# Designing a nanobody against a Lachnospiraceae DUF4258 domain-containing protein

Target, the DUF4258 domain-containing protein: MSKEEMFVRSAYERGFLYFSDHAYEKMRKLKISQGQVVDCIKNGVLVEQQSGYDNEDPRMVFYNGHENSFYVVVTVTAMDHLVITVCQTDFTKWKKKGDGIERIK

Starting nanobody, numbered sequentially rather than by an antibody scheme: QVQLQESGGGLVQAGGSLRLSCAASGSIGSILNMGWYRQAPGKEREFVAAINRGGGTIYADSVKGRFTISRDNAKNTVYLQMNSLKPEDTAVYYCAVLIRDDGFRRYWGQGTQVTVSS

Co-folded model of the target and the binder:
Amino acid sequence: MSKEEMFVRSAYERGFLYFSDHAYEKMRKLKISQGQVVDCIKNGVLVEQQSGYDNEDPRMVFYNGHENSFYVVVTVTAMDHLVITVCQTDFTKWKKKGDGIERIK
Amino acid sequence: QVQLQESGGGLVQAGGSLRLSCAASGSIGSILNMGWYRQAPGKEREFVAAINRGGGTIYADSVKGRFTISRDNAKNTVYLQMNSLKPEDTAVYYCAVLIRDDGFRRYWGQGTQVTVSS
């Protein structure tokens, strides 16, 4: 596990995890609690990681791996972590891969 | 539209102390996190320390116990107290802030040189 991943997984406990207005809206509509999102980041499966290209922050995608599954997209830097969205897992766009999921294409 | 002004760098003997300051000005809105990074010659920029709005802190392992980060929210200023300095701490130190505006924006200072002689 990389140092970046360890920081992201502990970000809420350390007080460095923030939620966008869009993420809050998605959580309300999907009836996914902040506790569930934090648990997904802390204990979920890291299923995507993009290194930032020019002008884009790095992103990590965490999958909760339970029934009524969802995933959480976090932008990540060394000093701050932002939940940018929460999505219900759509298995027409994602397929199972081991303990996680992988985009179909 | 945000300016960051670092100060407090300089030359110090090993075992000595320095205090860095970084003041934010301009259209600063709501400052969330403030922190410090450093870059030694020929090396990648590395994280040093950060402090959130509520005073919660995180430190790189290499500075834990020697450096203390603090902030003055009324002055929009972050400080780095560096004690027990080692030659390995020699670097340009950069201030960074995370600001909530129409989104989340990160700003960087121009850097201040810290040199620790043996």

Every structure and effect on binding described here comes from computation, not experiment.

## CDR2 and the target's Phe16

The first design carries I58N in CDR2, where the binder's Ile58 rests against the target's Phe7, Arg14 and Phe16. Scoring places its predicted binding above that of the starting nanobody, so it becomes the baseline. Asn58 keeps both phenylalanine contacts and lets go of Arg14. A polar side chain may suit this spot, though the contacts alone do not explain the gain.

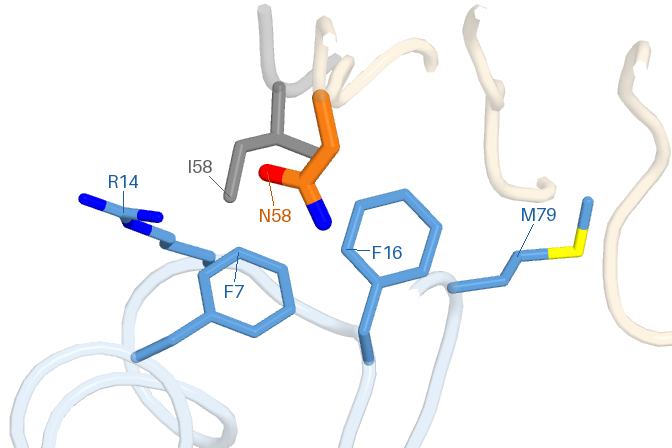
I58N near the target's Phe7, Arg14 and Phe16, with the old side chain gray, the new one orange and target residues blue. Each close-up shows one of several predicted models, with close polar atoms joined by dashes; the description keeps to bonds found in a majority of the models.

The swap I51Y replaces an isoleucine that only grazes the target's Phe16. With it applied, binding is predicted to be reduced. Tyr51 finds no lasting contact, and the binder's Leu98 loses touch with the target's Asp80. The ring may disturb the binder's own packing while offering the target nothing.

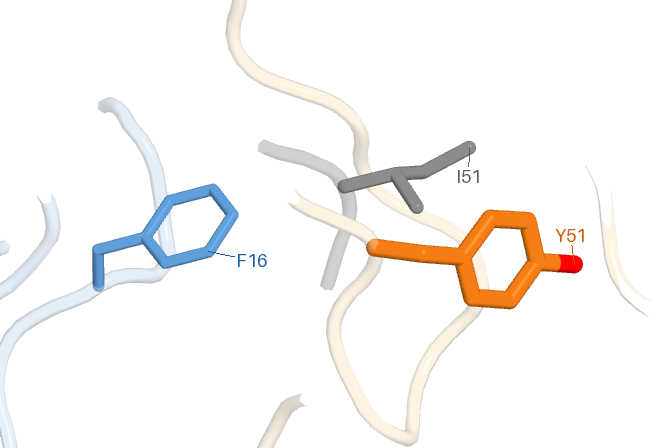
I51Y beside the target's Phe16.

## CDR3 and the strand around the target's Tyr18

In CDR3, F104Y adds a hydroxyl to a ring that lies against the target's Tyr18, Phe19, Ser20 and Leu82. This likely makes for a looser binder than the baseline. Tyr104 keeps Tyr18 and Leu82 and hydrogen-bonds to the Phe19 backbone, but the binder's Arg100 loses its own bond to that backbone, and contacts shift at its Asn33 and Asn58. The new bond may be merely a trade.

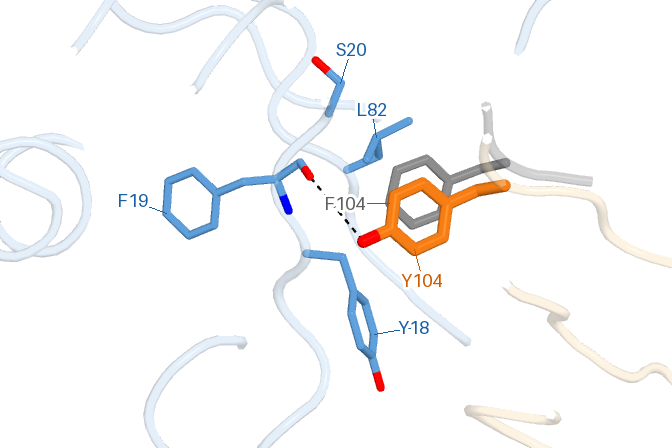
F104Y with the target's Tyr18, Phe19, Ser20 and Leu82.

G56L/A96Y/F104D changes that same ring, along with Gly56 and Ala96, which lightly brush the target's Phe16 and Met79, respectively. Scoring puts its expected binding far below the baseline's, and no reliable complex emerges. Placing a charge against Tyr18 and Leu82 is plausibly costly, but either bulky addition could also be responsible.

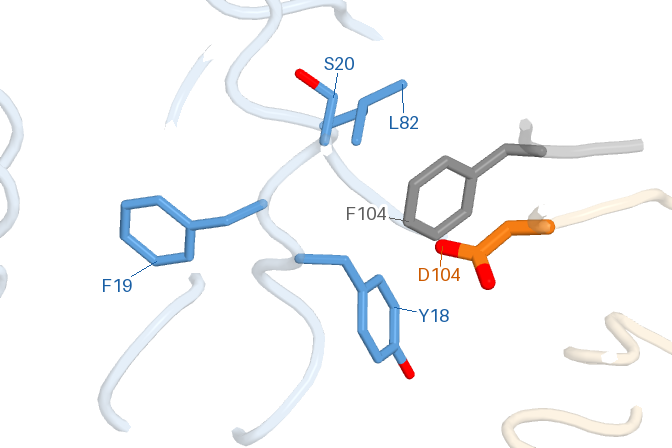
F104D laid onto the baseline's pose, with the target's Tyr18, Phe19, Ser20 and Leu82.

## The backbone at the target's Arg14 and Gly15, and the Tyr18 strand

N52S/R100P/F104S alters Phe104 and two polar residues. The binder's Asn52 hydrogen-bonds to the backbone of the target's Arg14 and Gly15 and touches Phe16, while its Arg100 bonds to the target's Phe19 backbone and forms a salt bridge with Asp21. With these swaps, predicted binding is reduced. Ser52 stays engaged, but neither Pro100 nor Ser104 holds on to the target.

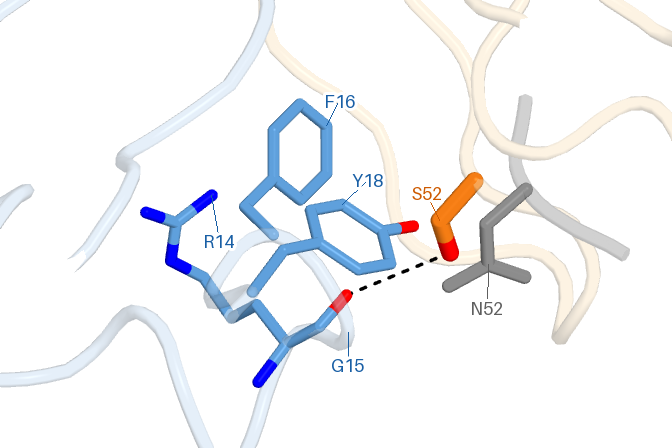
N52S, from the triple swap, with the target's Arg14, Gly15, Phe16 and Tyr18.

The next design takes N52S alone, shortening the side chain that bonds to the target's Arg14 and Gly15 backbone. It likely gives a tighter binder, and it becomes the baseline. Ser52 keeps the Arg14 bond and nestles against Gly15 and Phe16. The binder's Asn33 also shifts, giving up the target's Phe16 and Asp80 for closer engagement with Tyr18 and Met79. A smaller residue probably lets CDR2 settle closer, and the previous design's loss now points to its CDR3 swaps.

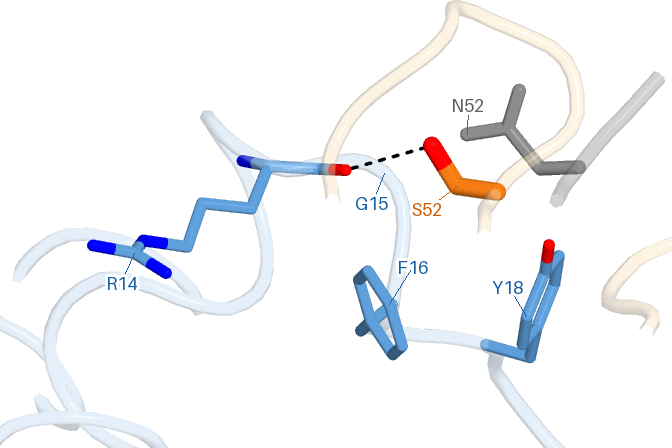
N52S alone, with the target's Arg14, Gly15, Phe16 and Tyr18.

In T57H/L98N/F104L, the outgoing Thr57 bonds through its backbone to the target's Arg14. Leu98 touches the target's Tyr18 and Asp80, and Phe104 its Tyr18, Phe19 and Leu82. Scoring places predicted binding far below the baseline. His57 loses the backbone bond, Asn98 bonds to Asp80 but leaves Tyr18, and Leu104 exchanges Phe19 for Asp80. Thinner cover over Tyr18 may matter, though the three effects cannot be separated.

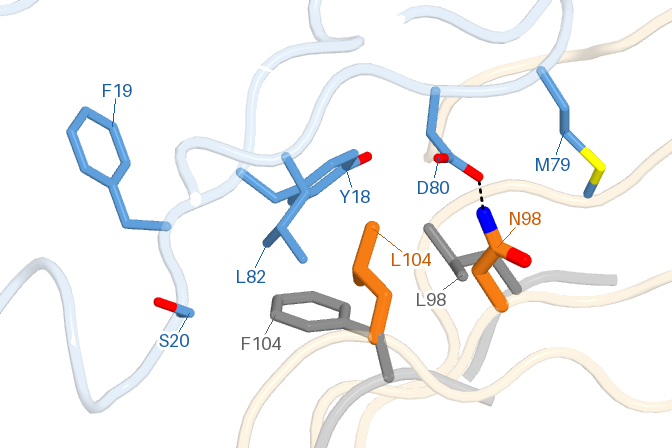
F104L and L98N around the target's Tyr18, Phe19, Asp80 and Leu82.

S52R puts a long, charged side chain where serine fits against the target's Arg14, Gly15 and Phe16. With it applied, binding is expected to be greatly reduced. The nanobody docks differently, with Arg52 against the target's Asn55, Glu56 and Asp57, forming a salt bridge to the last. That bridge belongs to a poorer pose, probably adopted because arginine cannot fit the original site.

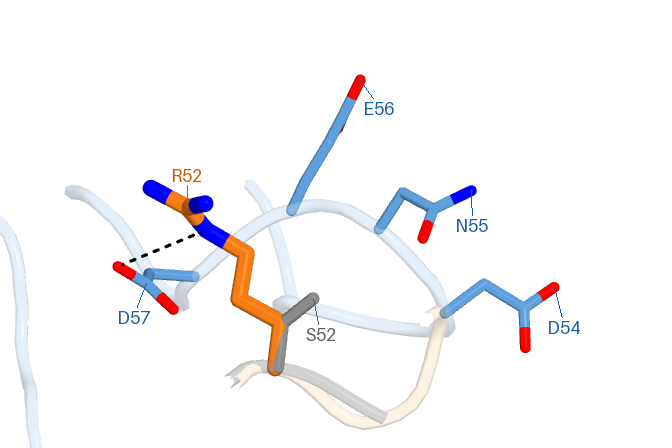
S52R with the target's Asp54, Asn55, Glu56 and Asp57, the old binder laid onto the new pose.

## Between the target's Tyr18 and Met79

N33Q lengthens a CDR1 side chain by one methylene. The binder's Asn33 touches the target's Tyr18 and Met79, hydrogen-bonding to the former and to the backbone of the latter. The swap likely makes a far looser binder, and the model settles on no convincing pose. Because glutamine offers the same amide, the inference is that exact reach matters here.

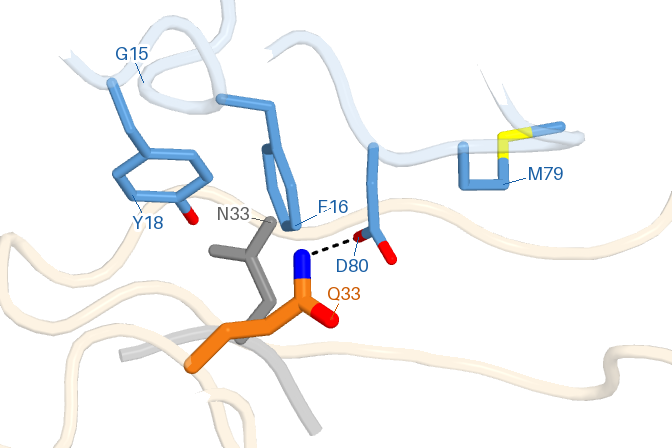
N33Q among the target's Phe16, Tyr18, Met79 and Asp80.

L32K/A50T/R106N touches all three CDRs. Leu32 leans on the target's Tyr18, Ala50 sits against its Phe16 and Met79, and Arg106 forms salt bridges with its Asp57 and Asp80. Scoring leaves predicted binding far below the baseline, again without a dependable complex. Lost charge pairing, crowding at position 50 or a new charge beside Tyr18 could each contribute.

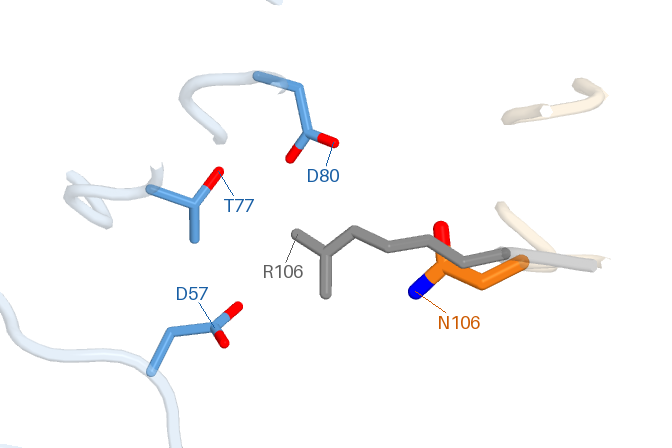
R106N laid onto the baseline's pose, with the target's Asp57, Thr77 and Asp80.

## The surface around the target's Arg14

G56I gives a side chain to a CDR2 glycine that hardly reaches the target's Arg14 and Phe16. With this swap, modelled binding is reduced. Yet Ile56 packs against both residues, and the binder's Phe104 picks up the target's Ser20, so more contact is not automatically better. A branched hydrocarbon may strain the loop or be a poor neighbor for arginine's charge.

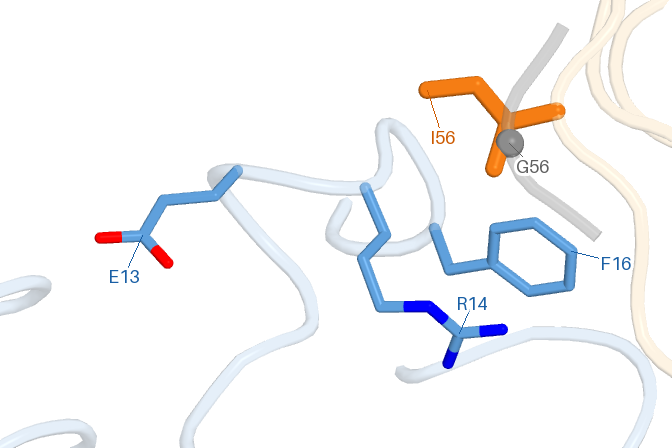
G56I near the target's Glu13, Arg14 and Phe16.

S52T/T57A/R100N changes both binder residues that hydrogen-bond to the target's Arg14, plus the arginine paired with its Asp21. The combination likely yields a much looser binder, and no pose can be trusted. Threonine's extra methyl may crowd position 52, but losing the salt bridge or the Thr57 side chain could matter as much.

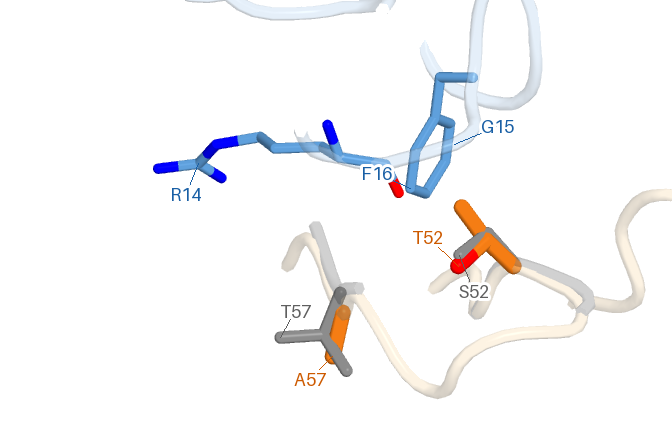
S52T and T57A laid onto the baseline's pose, with the target's Arg14, Gly15 and Phe16.

## The target's aspartates and the Phe16 face

V97I/F104Y/R106V lies wholly in CDR3. Val97 skims the target's Met79, Phe104 contacts its Tyr18, Phe19 and Leu82, and Arg106 pairs with its Asp57 and Asp80. Scoring ranks the design's expected binding below the baseline's. Ile97 remains marginal, Tyr104 again bonds to the Phe19 backbone, and Val106 makes no lasting contact. The missing salt bridges are a natural suspect, although F104Y has already fared worse alone.

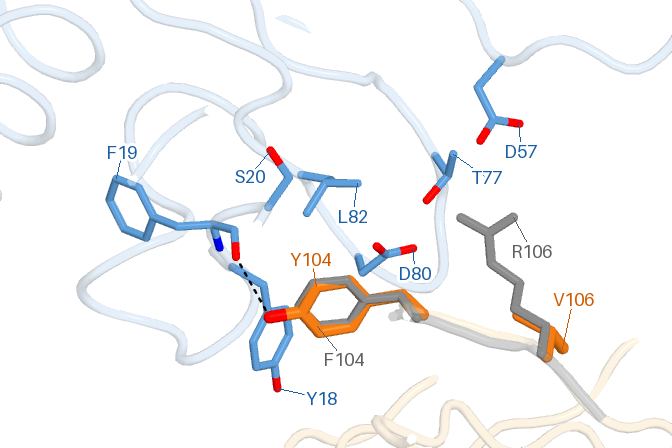
F104Y and R106V with the target's Tyr18, Phe19, Asp57, Asp80 and Leu82.

S52Y brings an aromatic ring to the serine's place beside the target's Arg14, Gly15 and Phe16. With it applied, predicted binding drops sharply, and the complex has no well-defined arrangement. Stacking on Phe16 might seem possible, but as with arginine there is probably too little room.

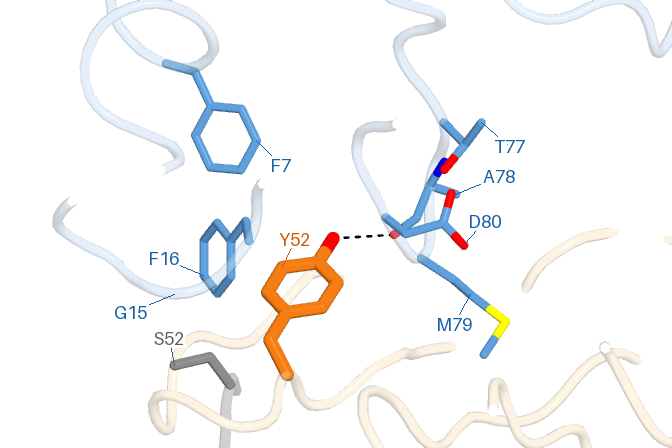
S52Y with the target's Phe7, Gly15, Phe16 and Met79.

## The target's Arg14 and Tyr18

G29F/G56D/L98Y changes one residue in each CDR. Gly29 has no regular contact, Gly56 grazes the target's Arg14 and Phe16, and Leu98 rests on its Tyr18 and Asp80. These swaps likely make a far tighter binder, and all three enter the baseline. The binder's Asp56 packs against Arg14 and Phe16 as isoleucine did, but adds a salt bridge to Arg14. Tyr98 offers Tyr18 and Asp80 a broad ring, while Phe29 stays clear of the target. Charge pairing and aromatic packing are both plausible sources of the gain, but no swap can be credited alone.

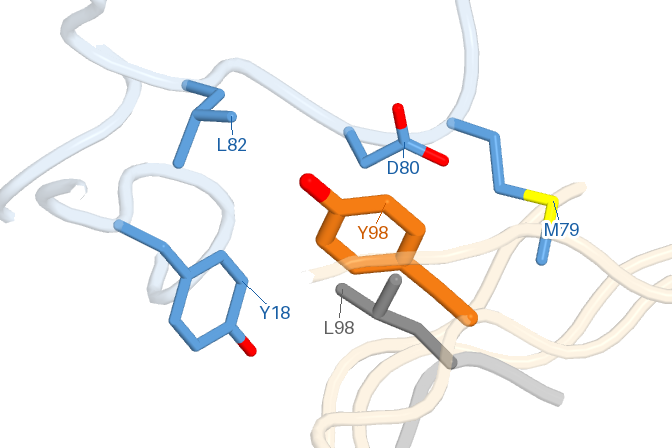
L98Y with the target's Tyr18, Met79, Asp80 and Leu82.

S52N restores the original asparagine in place of the serine bonded to the target's Arg14 backbone. Scoring places predicted binding far below the new baseline. Asn52 bonds to the target's Gly15 backbone instead, and the binder's Asp56 loses Arg14 and Phe16 altogether, salt bridge included. The larger residue seems to hold the loop away, so the value of Asp56 probably depends on Ser52.

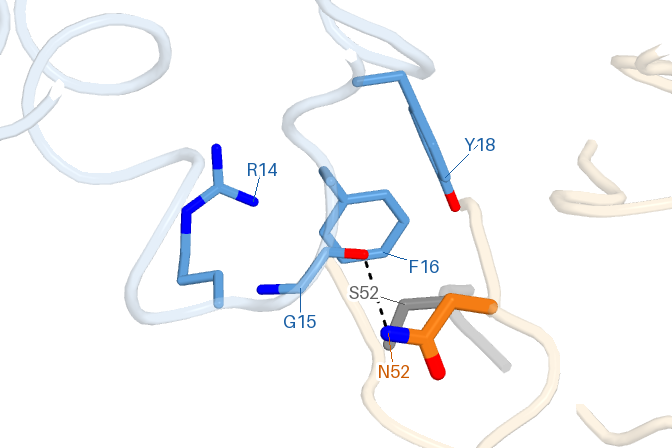
S52N with the target's Arg14, Gly15, Phe16 and Tyr18.

Y98N removes the ring lying against the target's Tyr18 and Asp80. With this swap, binding is expected to be much reduced. Asn98 hydrogen-bonds to Asp80 but abandons Tyr18, as it did before. The binder also loses the links from its Arg106 to the target's Asp57 and from its Tyr59 to the target's Lys3, and its Asp102 approaches the like-charged target Asp21. Position 98 apparently needs enough bulk to cover Tyr18, which leucine and tyrosine both supply.

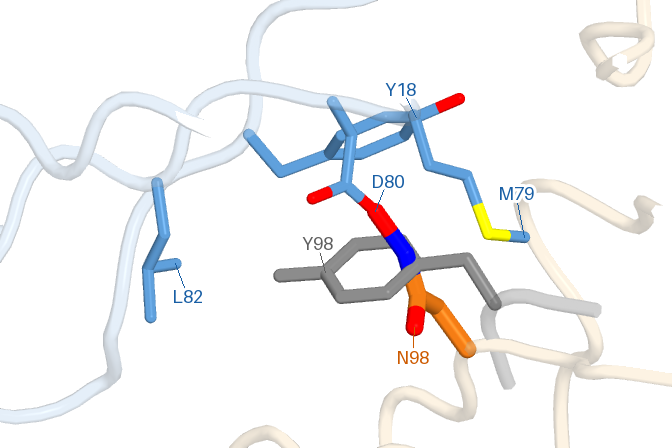
Y98N with the target's Tyr18, Met79, Asp80 and Leu82.

F104Y returns on this baseline, where Phe104 touches only the target's Tyr18 and Leu82. It likely leaves the binder neither tighter nor looser, so phenylalanine stays. Tyr104 keeps both contacts and adds Phe19, with a hydrogen bond to its backbone. That bond has brought no predicted gain in any setting, perhaps because it only repays the cost of taking the hydroxyl out of water.

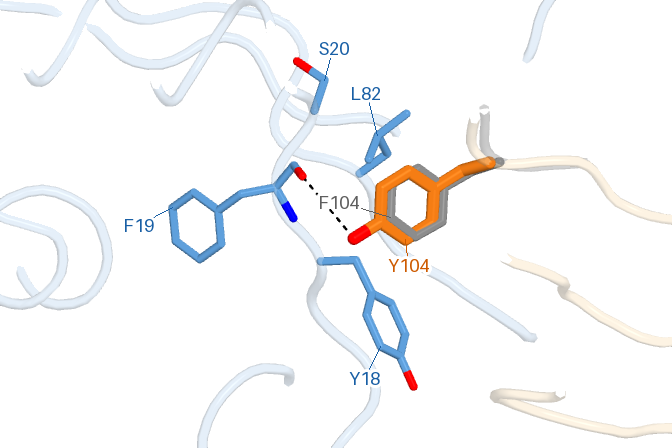
F104Y on the baseline containing Tyr98, with the target's Tyr18, Phe19, Ser20 and Leu82.

## What the target wants from a binder

The best design carries G29F/N52S/G56D/I58N/L98Y. It is predicted to bind far better than the starting nanobody, with a confidently modelled interface.

Its sequence: QVQLQESGGGLVQAGGSLRLSCAASGSIFSILNMGWYRQAPGKEREFVAAISRGGDTNYADSVKGRFTISRDNAKNTVYLQMNSLKPEDTAVYYCAVYIRDDGFRRYWGQGTQVTVSS

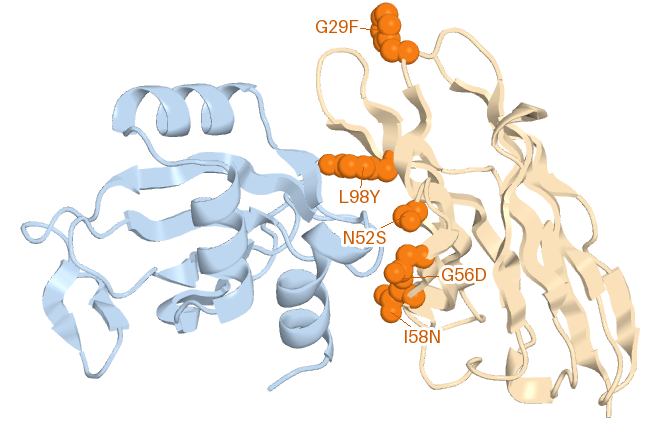
The final complex, with the target pale blue, the binder pale orange and side chains that differ from the start as orange spheres.

The predictions favor surrounding the target's Tyr18 with large hydrophobic or aromatic side chains, here the binder's Leu32, Tyr98 and Phe104. Asn33 supplies a short amide between the target's Tyr18 and Met79, and Ala50 and Ala96 sit against that methionine.

At the target's Arg14, Gly15 and Phe16, they favor a small serine at binder position 52, with Asp56 paired to the arginine and the Thr57 backbone bonded to it. Asparagine is preferred to isoleucine at position 58, beside the target's Phe7. Complementary charges complete the modelled interface: the binder's Arg100 meets the target's Asp21, its Arg106 meets Asp57 and Asp80, and its Asp61 meets Lys3. The two binder arginines look worth keeping, though neither is tested alone.

The predictions disfavor anything larger than serine at binder position 52, a longer amide at 33, tyrosine at 51, branched hydrophobic residues at 56, and small polar residues at 98 or, less certainly, 104. A new hydrogen bond or salt bridge is not expected to help if it costs the packing on the target's Tyr18 or the close fit of CDR2.